Antibody Fv design against citrate lyase subunit gamma

Target, citrate lyase subunit gamma from an unclassified Oceanispirochaeta: MQRSSDLETSAGSTGKSDVLVTVQRIKGDLKIELKSTLKNLYSESQKLIIKDTVNKLKEDHLLISVEDNQALDFVLKARLKAAVSALQRTEESS

Starting Fv, heavy chain (HC) and light chain (LC): VH: QVQLVQSGAEVKKPGASVKVSCKASGYNFLRFIMHWVRQAPGQRLEWMGDILVGRNDIGYNQKFKGRVTITRDTSASTAYMELSSLRSEDTAVYYCARDRGRAFASWGQGTLVTVSS VL: DIVMTQSPLSLPVTPGEPASISCRSRQSLQNDLGNNRLAWYLQKPGQSPQLLIYKASNRASGVPDRFSGSGSGTDFTLKISRVEAEDVGVYYCFQSYEEPYTFGGGTKLEIK

In silico complex, binder last:
Amino acid sequence: MQRSSDLETSAGSTGKSDVLVTVQRIKGDLKIELKSTLKNLYSESQKLIIKDTVNKLKEDHLLISVEDNQALDFVLKARLKAAVSALQRTEESS
Amino acid sequence: QVQLVQSGAEVKKPGASVKVSCKASGYNFLRFIMHWVRQAPGQRLEWMGDILVGRNDIGYNQKFKGRVTITRDTSASTAYMELSSLRSEDTAVYYCARDRGRAFASWGQGTLVTVSS
Amino acid sequence: DIVMTQSPLSLPVTPGEPASISCRSRQSLQNDLGNNRLAWYLQKPGQSPQLLIYKASNRASGVPDRFSGSGSGTDFTLKISRVEAEDVGVYYCFQSYEEPYTFGGGTKLEIK
């Protein structure tokens, strides 16, 4: 029996200077949800980083949820890559 | 290897329904989108709808006006497409195809459905 | 619905010669990531379609390098540098930019 909680993967945390990135498959184009109440000006920069990273991973059809607590750009990239890699591993076996 | 094996050919009368199955193997069935595409004789391919299997997230081509129903059985790794109120113009080969956002790289062998009066 | 128009409808080719197939969409197929949601399929006689090109220019796994795709926005081209007998069949372009996803009318490549 496959459960809906098995359909997403995440990396990181909401701790200081970190970011929690959660990814799952969707049917449509990439969708980014930023859960930041404090950094609306940074949200466009973070979206660009996420889009660029997704393109380099040759990925598509993802919902990416980001809960940022002042993570540096390279931390965001690393957490996103980790979450996507984890998702891909769940897709390789059957 | 990824395989999509469809149910066999069907002959139906107008007004009936047909349910085509597509059994998947060689990959994690829940993680991918399954599409249904048909091709009437001598015609172009026509997208009917899809399902993101694990989330049961289904989309339909509105051309079929609620006549198509897409379902899946996760324990059997099988997707289904049911077309109701069949008409002669529904005579076609029906395909399932797997997608992960790069396009339909794996296709079933096709199921001929003939609707004759 | 996004109308996809292919030309030519029929393409007789001598083996060893190049072939070029055009596909036009009524609206841009380029998404926010800069990817064109355009694919090319070949349907050989009696077979299921097979993917040749995705995102306008990327060859699918196992597809020979004599196949190439190009174009952006609304105008796309599939080229075969040297046609072989096994390339006969109907070529379809396909958009996955907006539901309902739609195919072109097809181009029948045949040996003359």

Numbering is sequential along each chain, with no antibody scheme applied. Binder residues carry HC or LC, and all others belong to the target. Nothing was measured in a lab, and every structure and outcome was computed.

The starting site centred on the target segment from Q24 to L30. K27 formed a salt bridge with HC D50 and lay against HC I33, HC L52 and HC D57. The acidic loop residues D29 and D60 paired with LC R37, and D60 also with LC K55. HC N28 and HC R31 rested on E91, in a helix. Each trial was compared with the parent sequence, meaning the best design up to that point.

Trial 1. Introduced into the starting Fv, the HC D99E mutation was predicted to tighten binding. In CDR-H3, the aspartate had only grazed H61, whereas glutamate lay against it and formed a hydrogen bond, probably thanks to its extra methylene. Nearby, HC R102 gained salt bridges with D29 and D60, while LC K55 lost its bridge to D60. The mutation was kept.

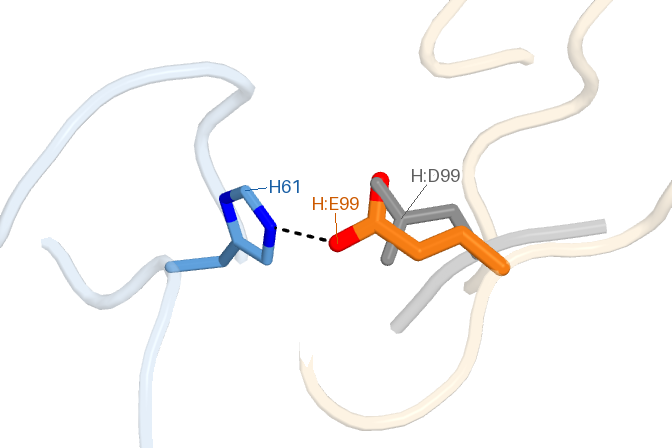
HC D99E beside target H61, with the old side chain in gray, the new one in orange and target residues in blue. Each close-up shows one of several predicted models, with close polar atoms joined by dashes; the text follows the consensus of the predictions, so the two can differ.

Trial 2. For HC R31F, the predicted affinity went up. This CDR-H1 arginine had hydrogen-bonded to T90 and the D6 backbone while touching L7 and E91. Phenylalanine gave up those bonds and settled against L7, L87, T90 and E91, and HC L30 also reached L7. The leucine-lined helical patch apparently suited a nonpolar ring better than a charged group. The mutation was carried forward.

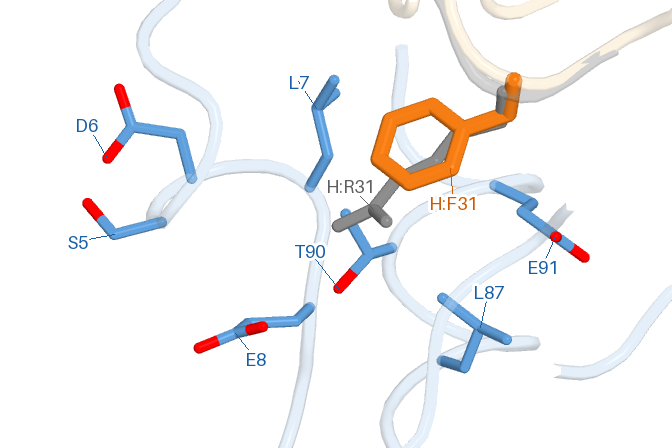
HC R31F with target L7, L87, T90 and E91.

Trial 3. The HC F31M variant was predicted to be an equivalent binder. Methionine covered the same residues as phenylalanine, suggesting that the patch needed hydrophobic bulk more than an aromatic ring. The parent sequence retained HC F31.

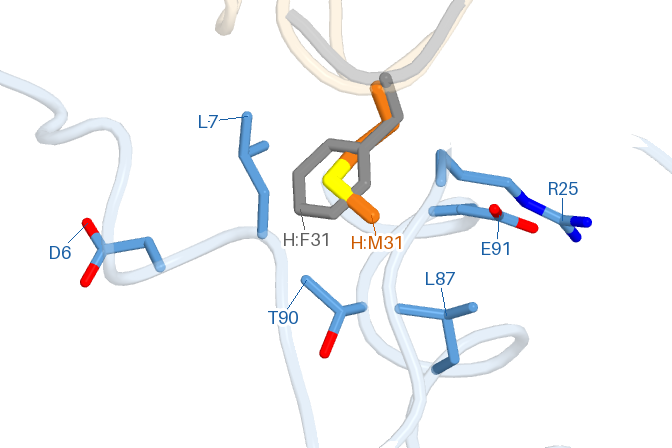
HC F31M with target L7, L87, T90 and E91.

Trial 4. Engineered into the parent sequence together, HC D50R, HC R102K and LC L33P were predicted to loosen binding greatly. Previously, HC D50 had paired with K27, HC R102 had engaged D29, D60 and H61, and LC L33 had touched K51. The variant could not be placed reliably on the target, so its contacts were unknown. Arginine facing K27 could have caused repulsion, and proline could have distorted CDR-L1, but no single mutation could be blamed. All were discarded.

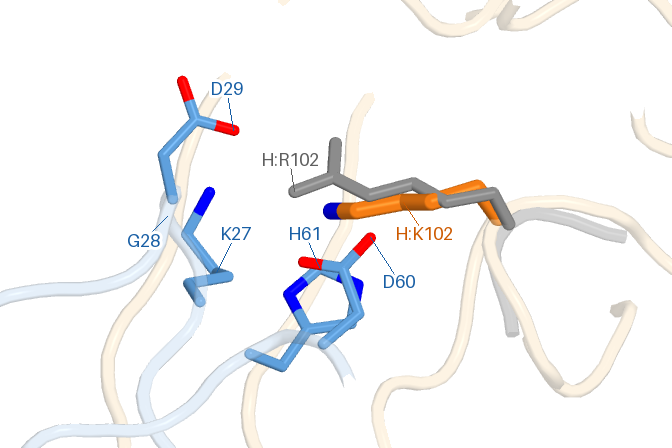
HC R102K near target D29, D60 and H61, with the variant superimposed on the earlier design's pose.

Trial 5. With HC L52I, the predicted affinity fell sharply. The CDR-H2 leucine had lain along R25, I26 and K27. With isoleucine the binder shifted, and this position met R3, S4, S5 and K27, while HC N28 lost its hold on T90 and E91. Branching closer to the backbone may have spoiled the fit despite the similar hydrophobicity. Leucine stayed.

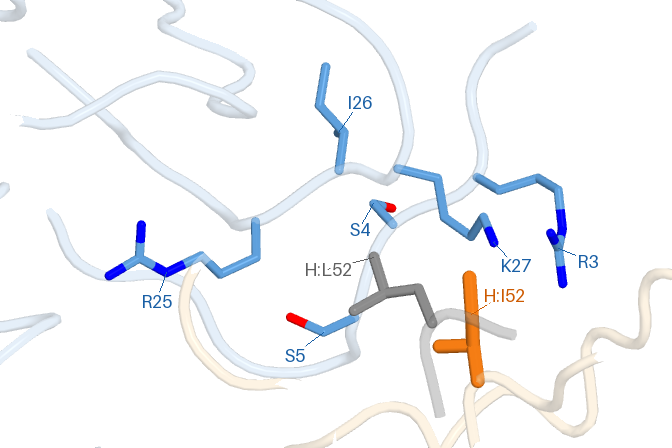
HC L52I with target R3 to S5 and R25 to K27.

Trial 6. The modelled verdict on HC D50V was a severely impaired binder. Valine in CDR-H2 could not replace the salt bridge to K27 and hardly reached the lysine. CDR-H1 also traded some contacts with L7, T90 and E91 for S94. This isolated change suggested that K27 needed its acidic partner, and it was dropped.

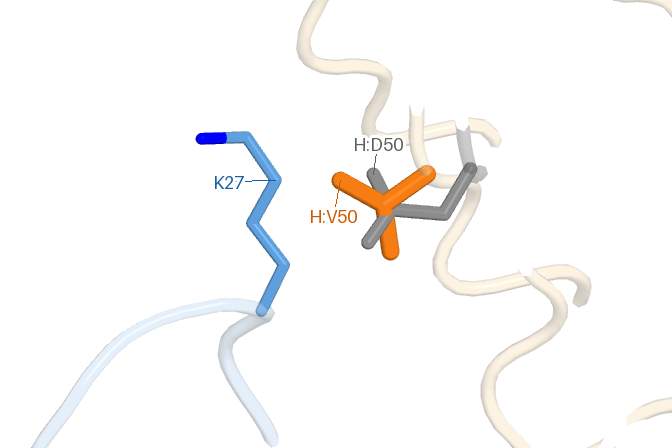
HC D50V beside target K27.

Trial 7. Placed in the parent sequence, LC R37Y was predicted to preserve binding. The CDR-L1 arginine had bridged D29 and D60, whereas tyrosine made no lasting contact. LC K55 regained its salt bridge with D60, which may have offset the loss. The parent sequence was unchanged.

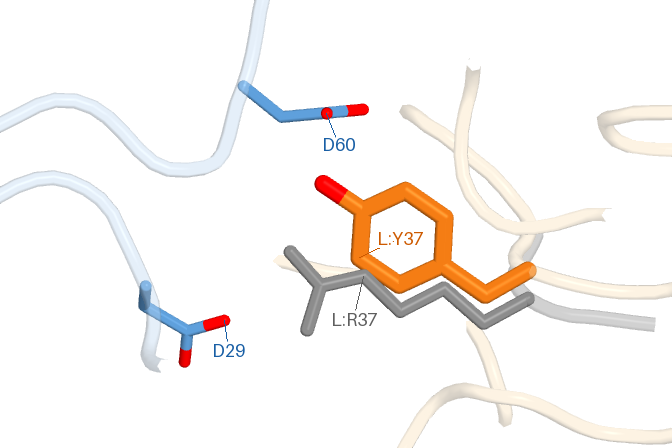
LC R37Y near target D29 and D60.

Trial 8. For the combination of HC M34I, HC R100K and HC G101H, the predicted affinity rose. None of the original residues had touched the target consistently, and of the replacements only HC H101 brushed it, at K58. HC N28 gained a backbone hydrogen bond with S93. These contacts explained little, and an effect on loop shape was only a possibility. All three mutations were kept, without individual credit.

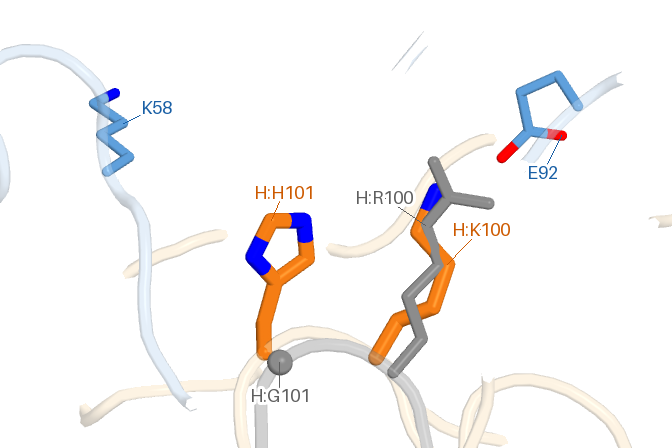
HC G101H and HC R100K with target K58 and E92.

Trial 9. The HC R102Y variant was predicted to be an improved binder. The CDR-H3 arginine had formed salt bridges with D29 and D60 and hydrogen bonds with H61 and the G28 backbone. Tyrosine lay across D29, D60 and H61 and hydrogen-bonded to D29. New hydrogen bonds also joined HC H101 to D60 and LC N31 to D29. A ring with a polar tip seemed to fit these loops better than a positive charge did. This became the parent sequence.

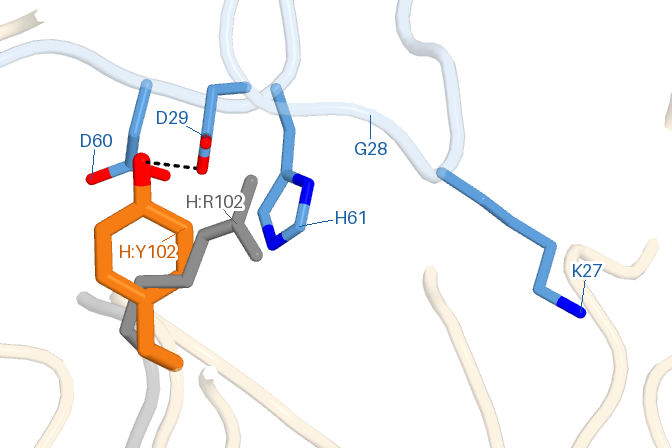
HC R102Y with target D29, D60 and H61.

Trial 10. Introduced together, HC F32Y, HC D50N and LC L33M were predicted to loosen binding. HC Y32 made less contact with E91 than phenylalanine had, and HC N50 reduced the K27 salt bridge to a hydrogen bond. LC M33 kept contact with L30, K51 and N55 but exchanged D29 for V54. Losing the charge pair was a plausible cause, consistent with trial 6, but was not isolated here. None was retained.

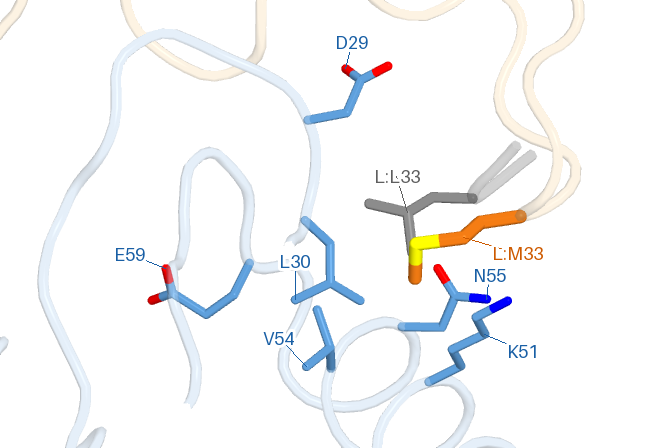
LC L33M with target D29, L30, K51, V54 and N55.

Trial 11. With HC L30M, the predicted affinity stayed about level. The CDR-H1 leucine had rested on Q2 and L7, while methionine only skimmed L7. Those contacts apparently contributed little, and leucine was left in place.

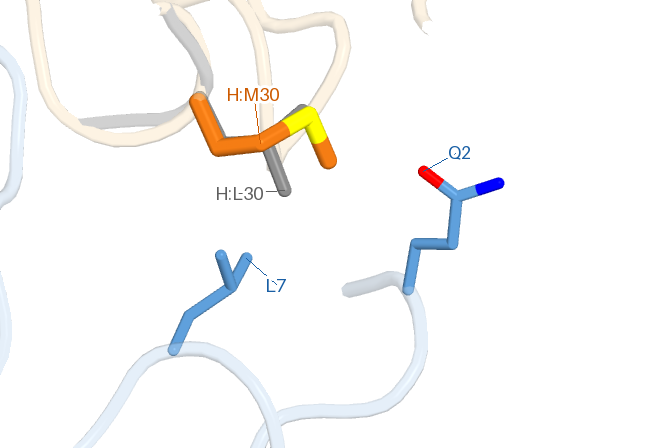
HC L30M near target Q2 and L7.

Trial 12. The modelled verdict on HC Y102F was an impaired binder. Phenylalanine still covered D29, D60 and H61 and also touched G28, but without the hydroxyl it lost the hydrogen bond to D29. Farther away, HC N28 lost its backbone links to T90 and E91. The polar tip therefore appeared to matter, and tyrosine was retained.

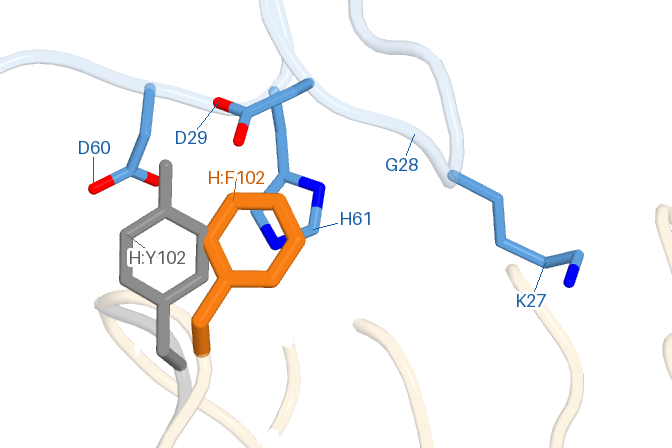
HC Y102F with target G28, D29, D60 and H61.

Trial 13. Built into the parent sequence, HC R55I was predicted to leave binding about the same. The CDR-H2 arginine had touched L7 and hydrogen-bonded to Q24, whereas isoleucine only grazed L7 and R25. The Q24 bond seemed dispensable, but with no gain the mutation was not adopted.

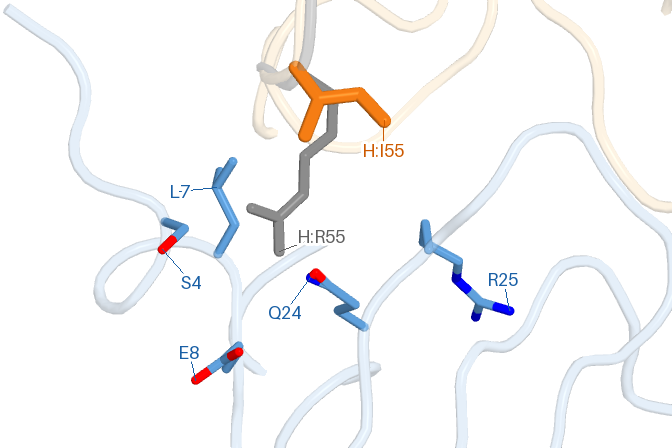
HC R55I with target L7, Q24 and R25.

Trial 14. For HC F31D, HC Y102F and LC N35E together, the predicted affinity dropped steeply. HC D31 left the L7 and L87 patch for a salt bridge with R25, and HC F102 again lacked the bond to D29. LC N35 had only brushed E59, but glutamate there put a negative charge near D60. HC Y102F had already been unfavorable alone, while the other mutations' shares could not be separated. The set was discarded.

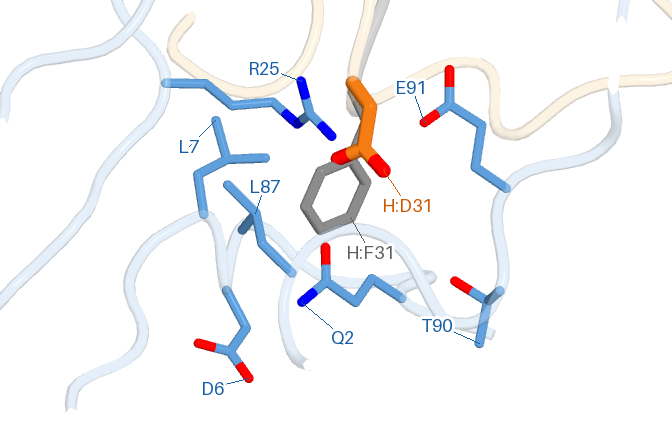
HC F31D with target L7, R25, L87, T90 and E91.

Trial 15. The HC L52R variant was predicted to be a much poorer binder. Arginine kept leucine's contacts with I26 and K27, reached R25 and hydrogen-bonded to the I26 backbone, but HC N28 lost T90 and E91. Positive charge between R25 and K27 may have been costly. Together with trial 5, this suggested a close fit to leucine's shape, and HC L52 stayed.

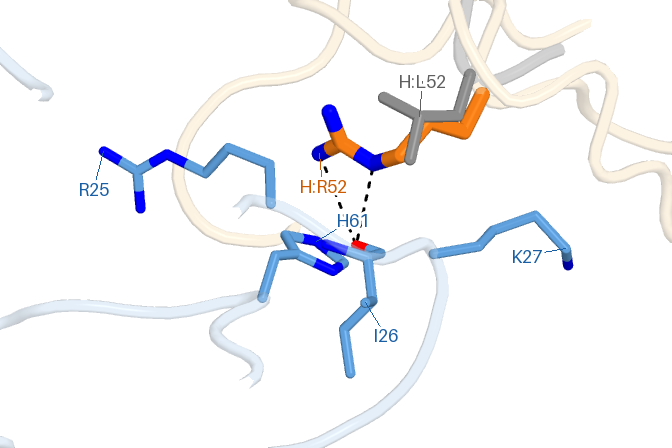
HC L52R with target R25, I26 and K27.

The best design overall came from trial 9 and carried HC R31F, M34I, D99E, R100K, G101H and R102Y, with the LC unchanged. Its interface was modelled with confidence, and its predicted binding was far better than that of the starting Fv.

Final sequence: VH: QVQLVQSGAEVKKPGASVKVSCKASGYNFLFFIIHWVRQAPGQRLEWMGDILVGRNDIGYNQKFKGRVTITRDTSASTAYMELSSLRSEDTAVYYCAREKHYAFASWGQGTLVTVSS VL: DIVMTQSPLSLPVTPGEPASISCRSRQSLQNDLGNNRLAWYLQKPGQSPQLLIYKASNRASGVPDRFSGSGSGTDFTLKISRVEAEDVGVYYCFQSYEEPYTFGGGTKLEIK

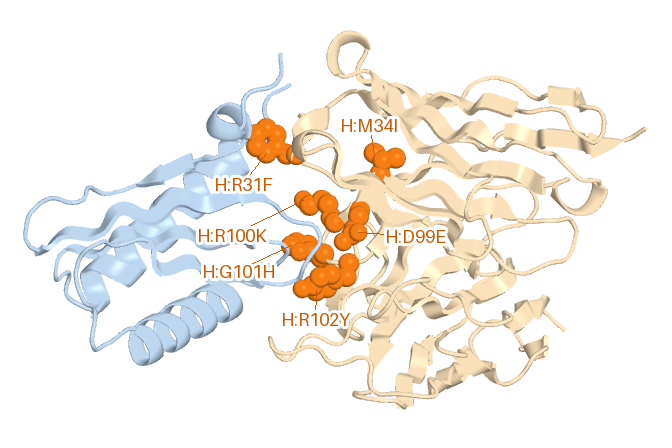
The final complex, with the target in pale blue, the binder in pale orange and side chains that differ from the start as orange spheres.

Against this target, the predictions favored an acid at HC 50 to pair with K27, and leucine at HC 52 to lie along I26 and K27. The helical patch around L7 and L87 preferred a sizeable hydrophobic side chain at HC 31, either phenylalanine or methionine. The loops bearing D29, D60 and H61 were best served by glutamate at HC 99 to reach H61, and tyrosine at HC 102 to combine ring contact with a hydrogen bond to D29. HC 30, HC 55 and LC 37 each tolerated the substitution tried. The predictions argued against removing the charge at HC 50, using isoleucine or arginine at HC 52, and dropping the hydroxyl at HC 102. They also disfavored charge at HC 31 and, on the weaker evidence of a combined trial, an added acid near D60.